# Side-chain swaps in a minibinder against a Leptospiraceae SRPBCC protein

Target, an SRPBCC domain-containing protein from a Leptospiraceae bacterium (possibly a single domain): MYETIEQEIQLSAETDLVFDALTSSRSFSAFSGAPAEIDAVPGGAFKCFGGQIEGRNLEVNDRRQLIQAWRVKDWPAGMYSLVRFQLEPIDSGTRLRLLQEAPGEAAEHLKSGWSAMYFEPLKQFLEST

Starting minibinder, 65 residues: MFTEEEIEEARHVARLSRKFNTTLKVAKSFVAIRLGLTDEEAAEKLKDYVRIIPEYPEEIAKGLQ

Co-folded model of the target and the binder:
């Protein structure tokens, strides 16, 4: 019933800037182009993309790792996926790795959504700042 | 006795914990959020899951002792 999604992107910014983009309400709103409200502590809630994506932060390990209970707003109550962002410094900036275990029915759309809504806008944002 | 649903949930959480290399804290919080439980209730659920699935990650199983 669940599928594993693994995706990776290399970003030109340092890990602290990448991590800030994923954990700061202001920075997330800026790269995504939609309102984001993020309480970046373990147990803290987040609503991103104007509330279309929501959940709770479970691990907030500065500049290294972020683990979230993550859901699409219209998923049935109690339906969450587990998402991990890992940040590794590299000579050219940061390697950002996504690991997600998601409902199998959603996997194709989520794969496209990660690229279109997170990775490509994030890359453009970081290159312009 | 555990229902088939409880067994499947226990397997799922075990798989997540191994794949994500989660701490006990993260595994507990995920169970709490999914099931609408308190931290204490989620810890009790995880104890049940460890009884169901003998190959739970050692750090999680030890942390529940």

The site is a stretch of the target's β-sheet where hydrophobic residues, including L58, A69, L82 and L99, lie among charged ones such as R56, E59 and E101. Target Y80 borders it from a loop. The binder presents its first two helices to this surface.

All structures and binding outcomes here are computed predictions, and none is an experimental measurement. Each mutant is made from the current lead, initially the starting design, and compared with it. Swaps always refer to binder residues.

## The helices and their contacts with the sheet

The first mutant is L16F+F20M+F30L+I33D. In helix 1, L16 rests on target L82 and E101, while F20 lies across L82, V83, R84, L99, Q100 and E101. In helix 2, F30 covers target L58, A69, Y80, S81 and L82, and I33 meets R56, A69 and Y80. The modelled interface deteriorates sharply, and the binder cannot be placed reliably. Removing both rings and adding a charge probably disrupts hydrophobic packing, though the individual effects cannot be separated.

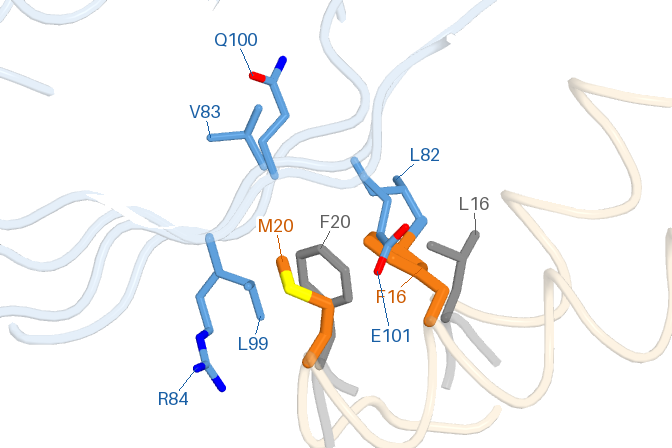
F20M and L16F near target L82, R84, L99 and E101, with old side chains in gray, new ones in orange and target residues in blue. The close-ups each come from a single predicted structure, whose polar contacts are dashed; the description keeps to bonds found in a majority of the models.

V50I enlarges a helix 3 residue that has no stable contact with the target. The mutant ranks lower. I50 also stays clear of the target, but binder R15 loses its salt bridge to target E101 and L16 leaves that residue, while binder T22 gains contacts with E59 and I67. The extra methyl group may act indirectly, by shifting the helices.

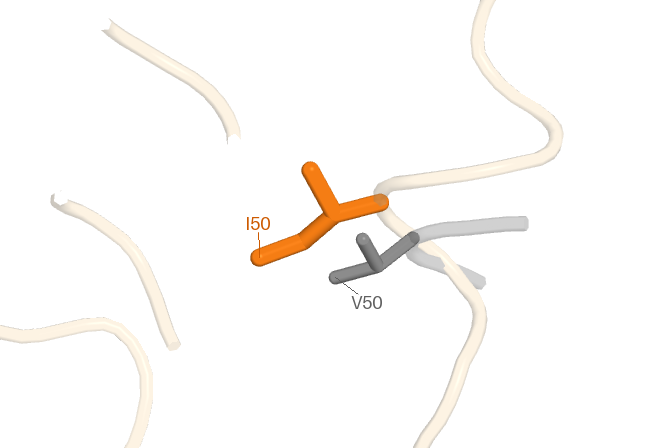
V50I, with the old binder overlaid on the new pose and no target residue near enough to draw.

V26A shortens a helix 2 side chain that leans on target L58. The swap is predicted to be tolerated, with no gain to displace the lead. A26 touches L58 and E59, and binder T23 hydrogen-bonds to E59, while F30 and I33 give up some packing. These changes may offset one another.

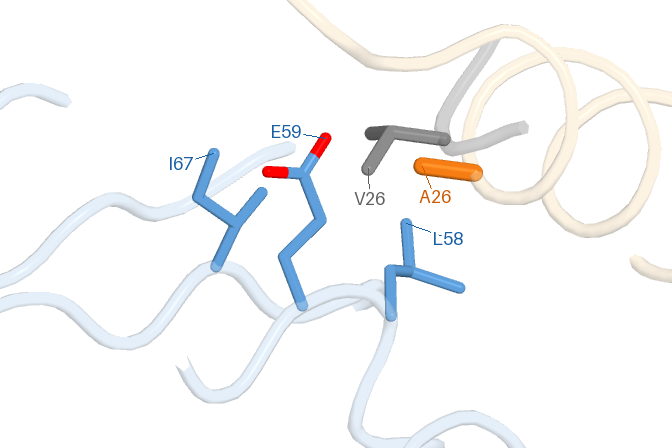
V26A beside target L58, E59 and I67.

H12M+F20M+F30H+R34K alters both phenylalanines on the sheet, along with H12, which touches target Y2, and R34, which lies against target Y80. This mutant ranks far lower and yields no dependable pose. Flexible methionine and polar histidine are plausibly poor substitutes for broad nonpolar rings, but neither is tested alone.

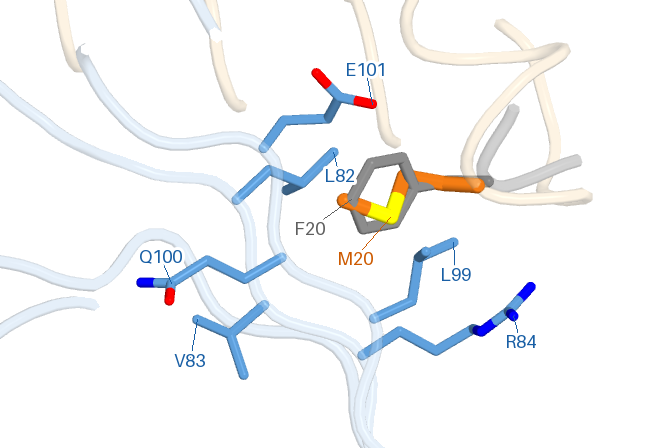
F20M among target L82, V83, R84, L99, Q100 and E101.

H12M+K25E replaces the histidine on target Y2 and a lysine that only grazes target P42. The modelled interaction is essentially unchanged, so the starting design remains the lead. M12 still packs against Y2, E25 makes no lasting contact, and binder R34 adds hydrogen bonds to Y2 and the G78 backbone. H12M therefore seems an unlikely cause of the previous mutant's decline.

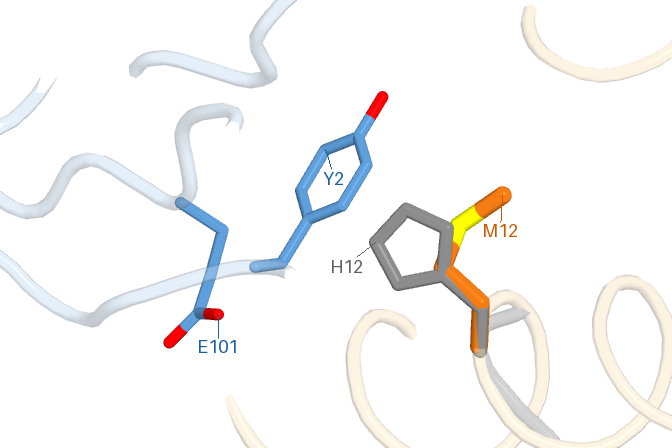
H12M next to target Y2 and E101.

## The margins of the interface

A43E puts a charge on helix 3, where alanine makes no steady contact with the target. The modelled interaction gets stronger, and this mutant becomes the current lead. E43 does not engage the target either, so the contacts offer no explanation.

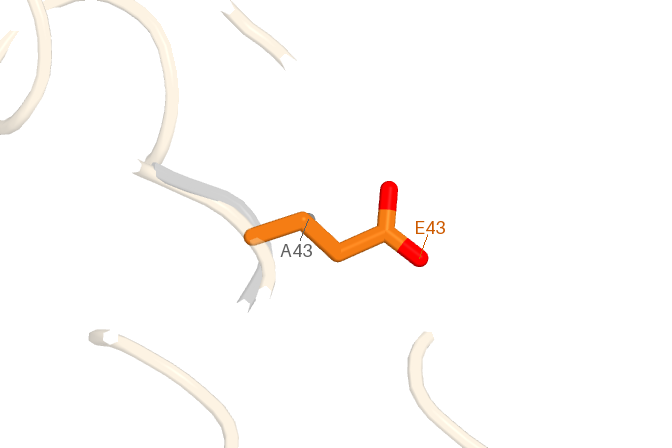
A43E, with no target residue within drawing range.

K25E+K28G removes two lysines from helix 2. K25 brushes target P42, and K28 has no regular partner on the target. The modelled interface improves, and both swaps are carried forward. Neither new residue contacts the target, but the loop before helix 2 now does: binder N21 forms a backbone hydrogen bond with Q65, and T22 hydrogen-bonds to E59 and packs on I67. Binder H12 and L16 lose their contacts with Y2 and E101, respectively. A small repositioning may be responsible, and K28G is not tested alone.

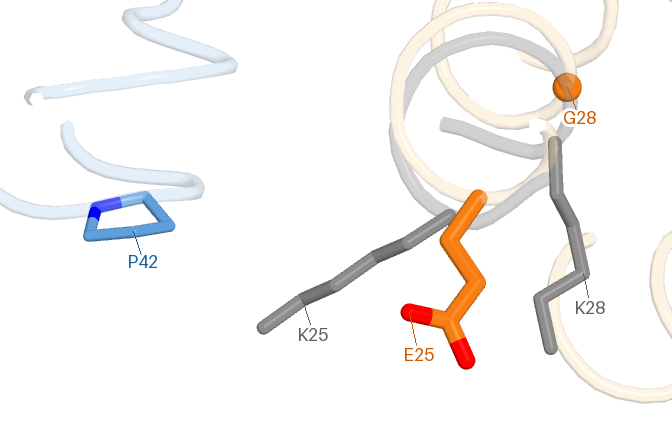
K25E and K28G, shown with target P42.

R34K+L64E changes an arginine that hydrogen-bonds to target Y2 and packs on Y2 and Y80, plus a helix 4 leucine with no stable target contact. The pair is predicted to be tolerated, and the lead stays as it is. K34 keeps the hydrogen bond and the Y80 packing, suggesting that either long, basic side chain can serve here. E64 remains uninvolved.

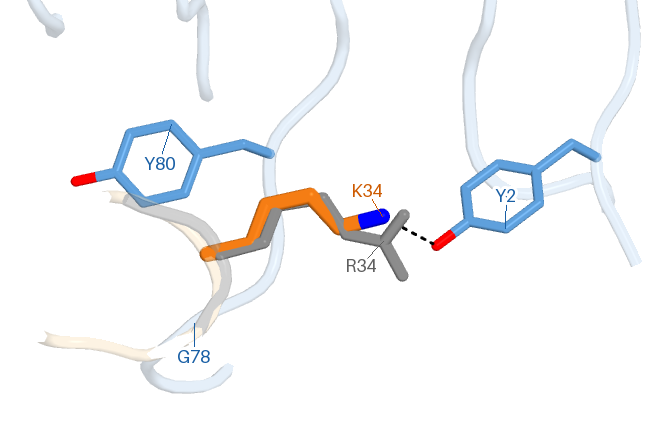
R34K near target Y2, G78 and Y80.

L16V+E25K+G28K+I53S shortens the leucine on target L82, restores both lysines and makes a helix 3 isoleucine polar. Only L16 has a steady target contact in the lead. The modelled interaction gets weaker. V16 touches L82 and E101, and binder H12 returns to Y2, but the N21 and T22 contacts disappear. This is consistent with reversing the earlier gain, although L16V and I53S may contribute.

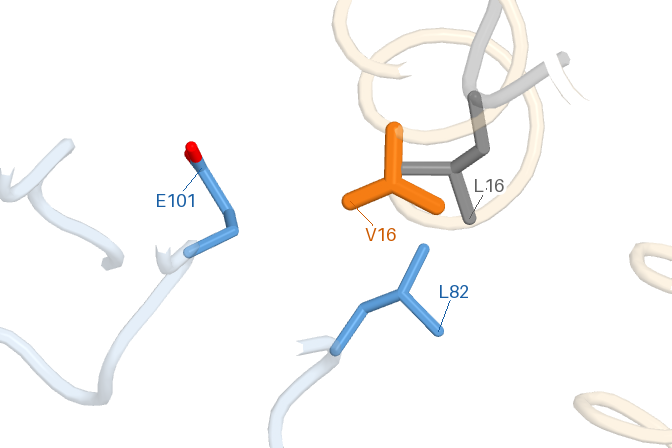
L16V beside target L82 and E101.

## The hydrophobic centre around target L82

F20E+F30M replaces the two rings that share target L82, one extending toward L99 and the other toward L58. The combination is predicted to be severely damaging, and no credible bound arrangement emerges. Glutamate would bring a negative charge onto a largely nonpolar patch near target E101, and methionine lacks the flat face of a ring. Either could underlie the loss.

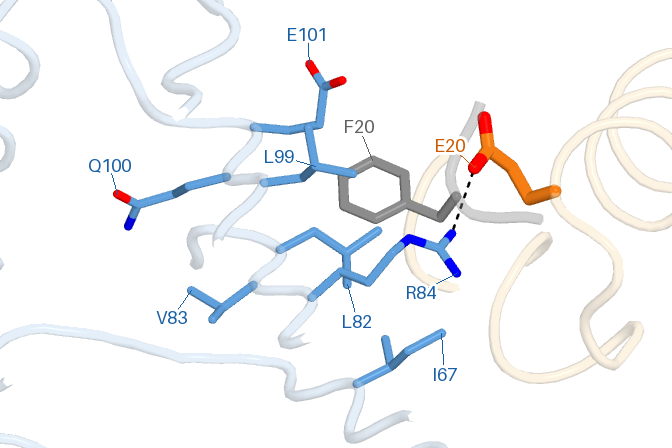
F20E with target I67, L82, R84, L99 and E101.

F20M+V26K+F30Y+R34Y changes both phenylalanines, the valine that now touches target L58, E59 and I67, and the arginine on target Y2 and Y80. The mutant ranks far lower, with its position on the target unresolved. Loss of the F20 ring is a recurring suspect, and lysine may fit poorly against L58. The result cannot be assigned to any one swap.

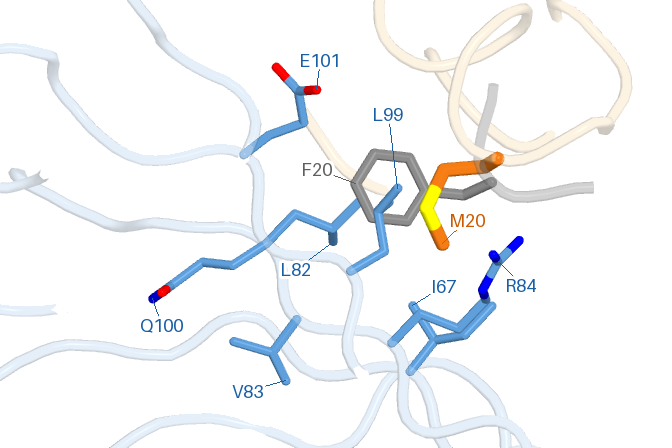
F20M against target I67, L82, R84, L99 and E101.

R15L+L16A+K19F+F30L leaves F20 in place. In the lead, R15 and K19 form salt bridges with target E101, K19 also hydrogen-bonds to T4, and L16 and F30 both rest on L82. The modelled interface deteriorates drastically, leaving no trustworthy pose. F20 evidently cannot compensate when the charge pairing is removed and the other side chains on L82 shrink.

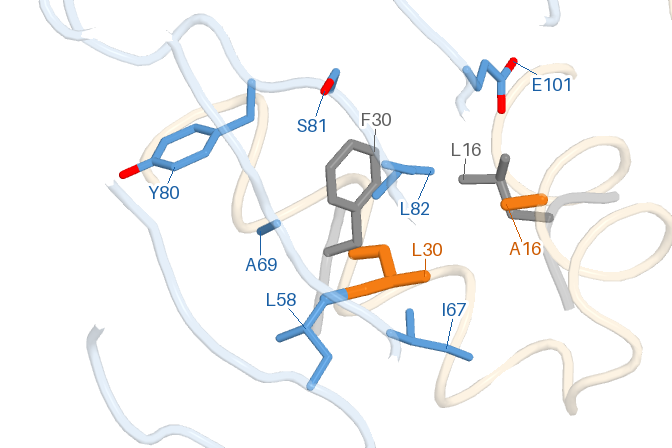
F30L and L16A near target L58, A69, Y80, L82 and E101.

F30N changes only the ring that spans target L58, A69, Y80, S81 and L82. The modelled interaction gets much weaker. N30 still reaches L58 and L82 but leaves the rest, and binder N21 loses its bond to Q65. A small polar amide probably cannot cover this hydrophobic patch. Because the swap is isolated, it shows that position 30 matters in its own right.

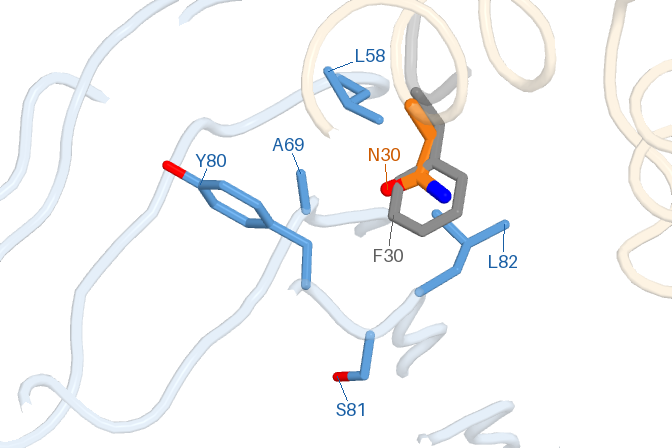
F30N among target L58, A69, Y80, S81 and L82.

H12E+V26A+F30Y+R34K involves the same ring, the valine on target L58, the arginine on Y2 and Y80, and a histidine that no longer has a steady target contact. The combination is predicted to be advantageous and becomes the current lead. Y30 preserves the phenylalanine's packing and adds hydrogen bonds to the backbone of target Y80 and L82. A26 stays on L58, K34 holds Y2 and Y80, and E12 sits near the like-charged target E101.

Tyrosine is the likeliest source of the gain, since its hydroxyl can bond to the backbone while its ring covers the patch, and V26A and R34K appeared neutral earlier. It is not isolated, however, and its previous appearance in a much poorer mutant shows that the accompanying swaps matter.

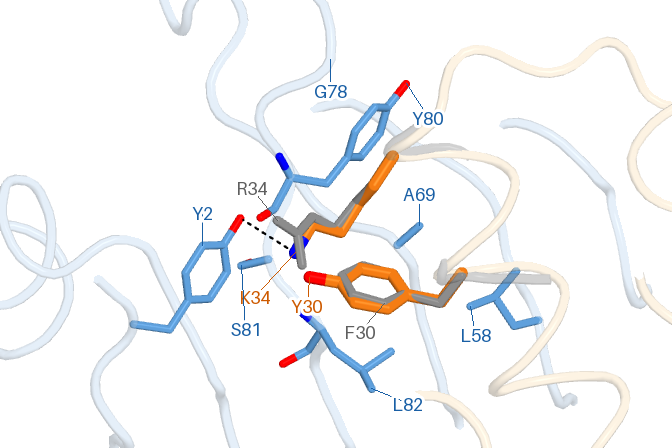
F30Y and R34K with target Y2, L58, A69, Y80 and L82.

## Helix 1 near target E101, and the adjoining helix 2

K19R replaces the lysine that hydrogen-bonds to target T4 and pairs with E101. The mutant ranks level with the lead and is not retained. R19 gives up both contacts for a salt bridge with target E6, so one acidic partner may be about as useful as another here.

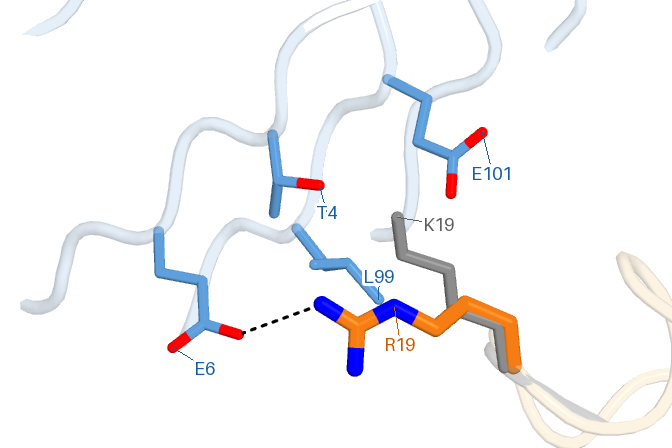
K19R near target T4, E6, L99 and E101.

L16E introduces a charge where leucine packs against target L82. It is predicted to be highly damaging. E16 leaves L82 and lies against target E101, while binder R15 loses its salt bridge and N21 its bond to Q65. New contacts from binder T23 and A26 to E59 do not make up for this. Lost hydrophobic packing and repulsion between the glutamates are the probable causes.

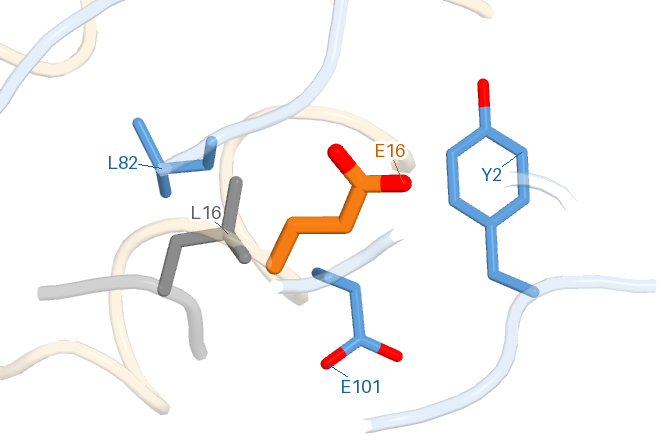
L16E beside target Y2, L82 and E101.

L16M+N21D+A26G+I33V alters the leucine on target L82, the asparagine bonded through the backbone to Q65, the alanine on L58 and the isoleucine on R56, A69 and Y80. The modelled interaction gets weaker, so the lead is kept. M16, D21 and V33 retain their partners, but G26 only skims L58 and E59, and binder K34 loses its hydrogen bond to Y2. Thinner packing along helix 2 is a possible cause, though the swaps are not separated.

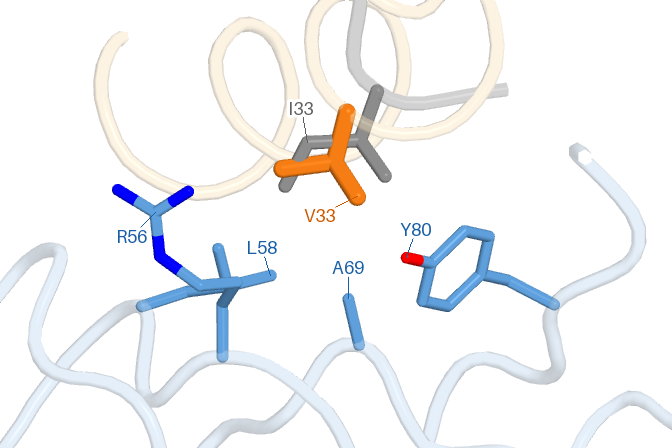
I33V with target R56, L58, A69 and Y80.

## What the target asks of a binder

The best design carries H12E+K25E+V26A+K28G+F30Y+R34K+A43E. It ranks far higher than the start, and its interface is predicted with confidence.

Final sequence: MFTEEEIEEAREVARLSRKFNTTLEAAGSYVAIKLGLTDEEAEEKLKDYVRIIPEYPEEIAKGLQ

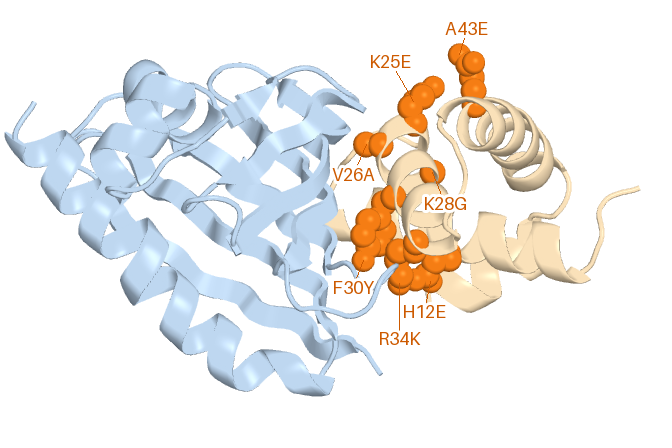
The final complex, with the target in pale blue, the binder in pale orange and side chains that differ from the start as orange spheres.

The predictions favor a hydrophobic centre formed by binder positions 16, 20 and 30 around target L82. Position 30 suits an aromatic ring, with tyrosine also able to bond to the target backbone. Position 16 suits leucine. Phenylalanine is the safest choice at 20, where every replacement comes with a large predicted loss, although always alongside other swaps. Alanine or valine at 26 and isoleucine at 33 extend the packing to target L58, A69 and Y80.

Around this centre, the models favor basic residues facing the target's acidic ones: R15 for E101, and lysine or arginine at 19 for E101 or E6. Either also serves at 34, against target Y2 and Y80. Binder N21 and T22 hold target Q65, E59 and I67, and D39 pairs with R56, although none of these is tested alone.

The predictions argue against a small polar residue at 30, an acid at 16, and stripping several central side chains at once. Positions away from the target also deserve care, since swaps at 43 and 50 move the ranking in opposite directions without any direct contact.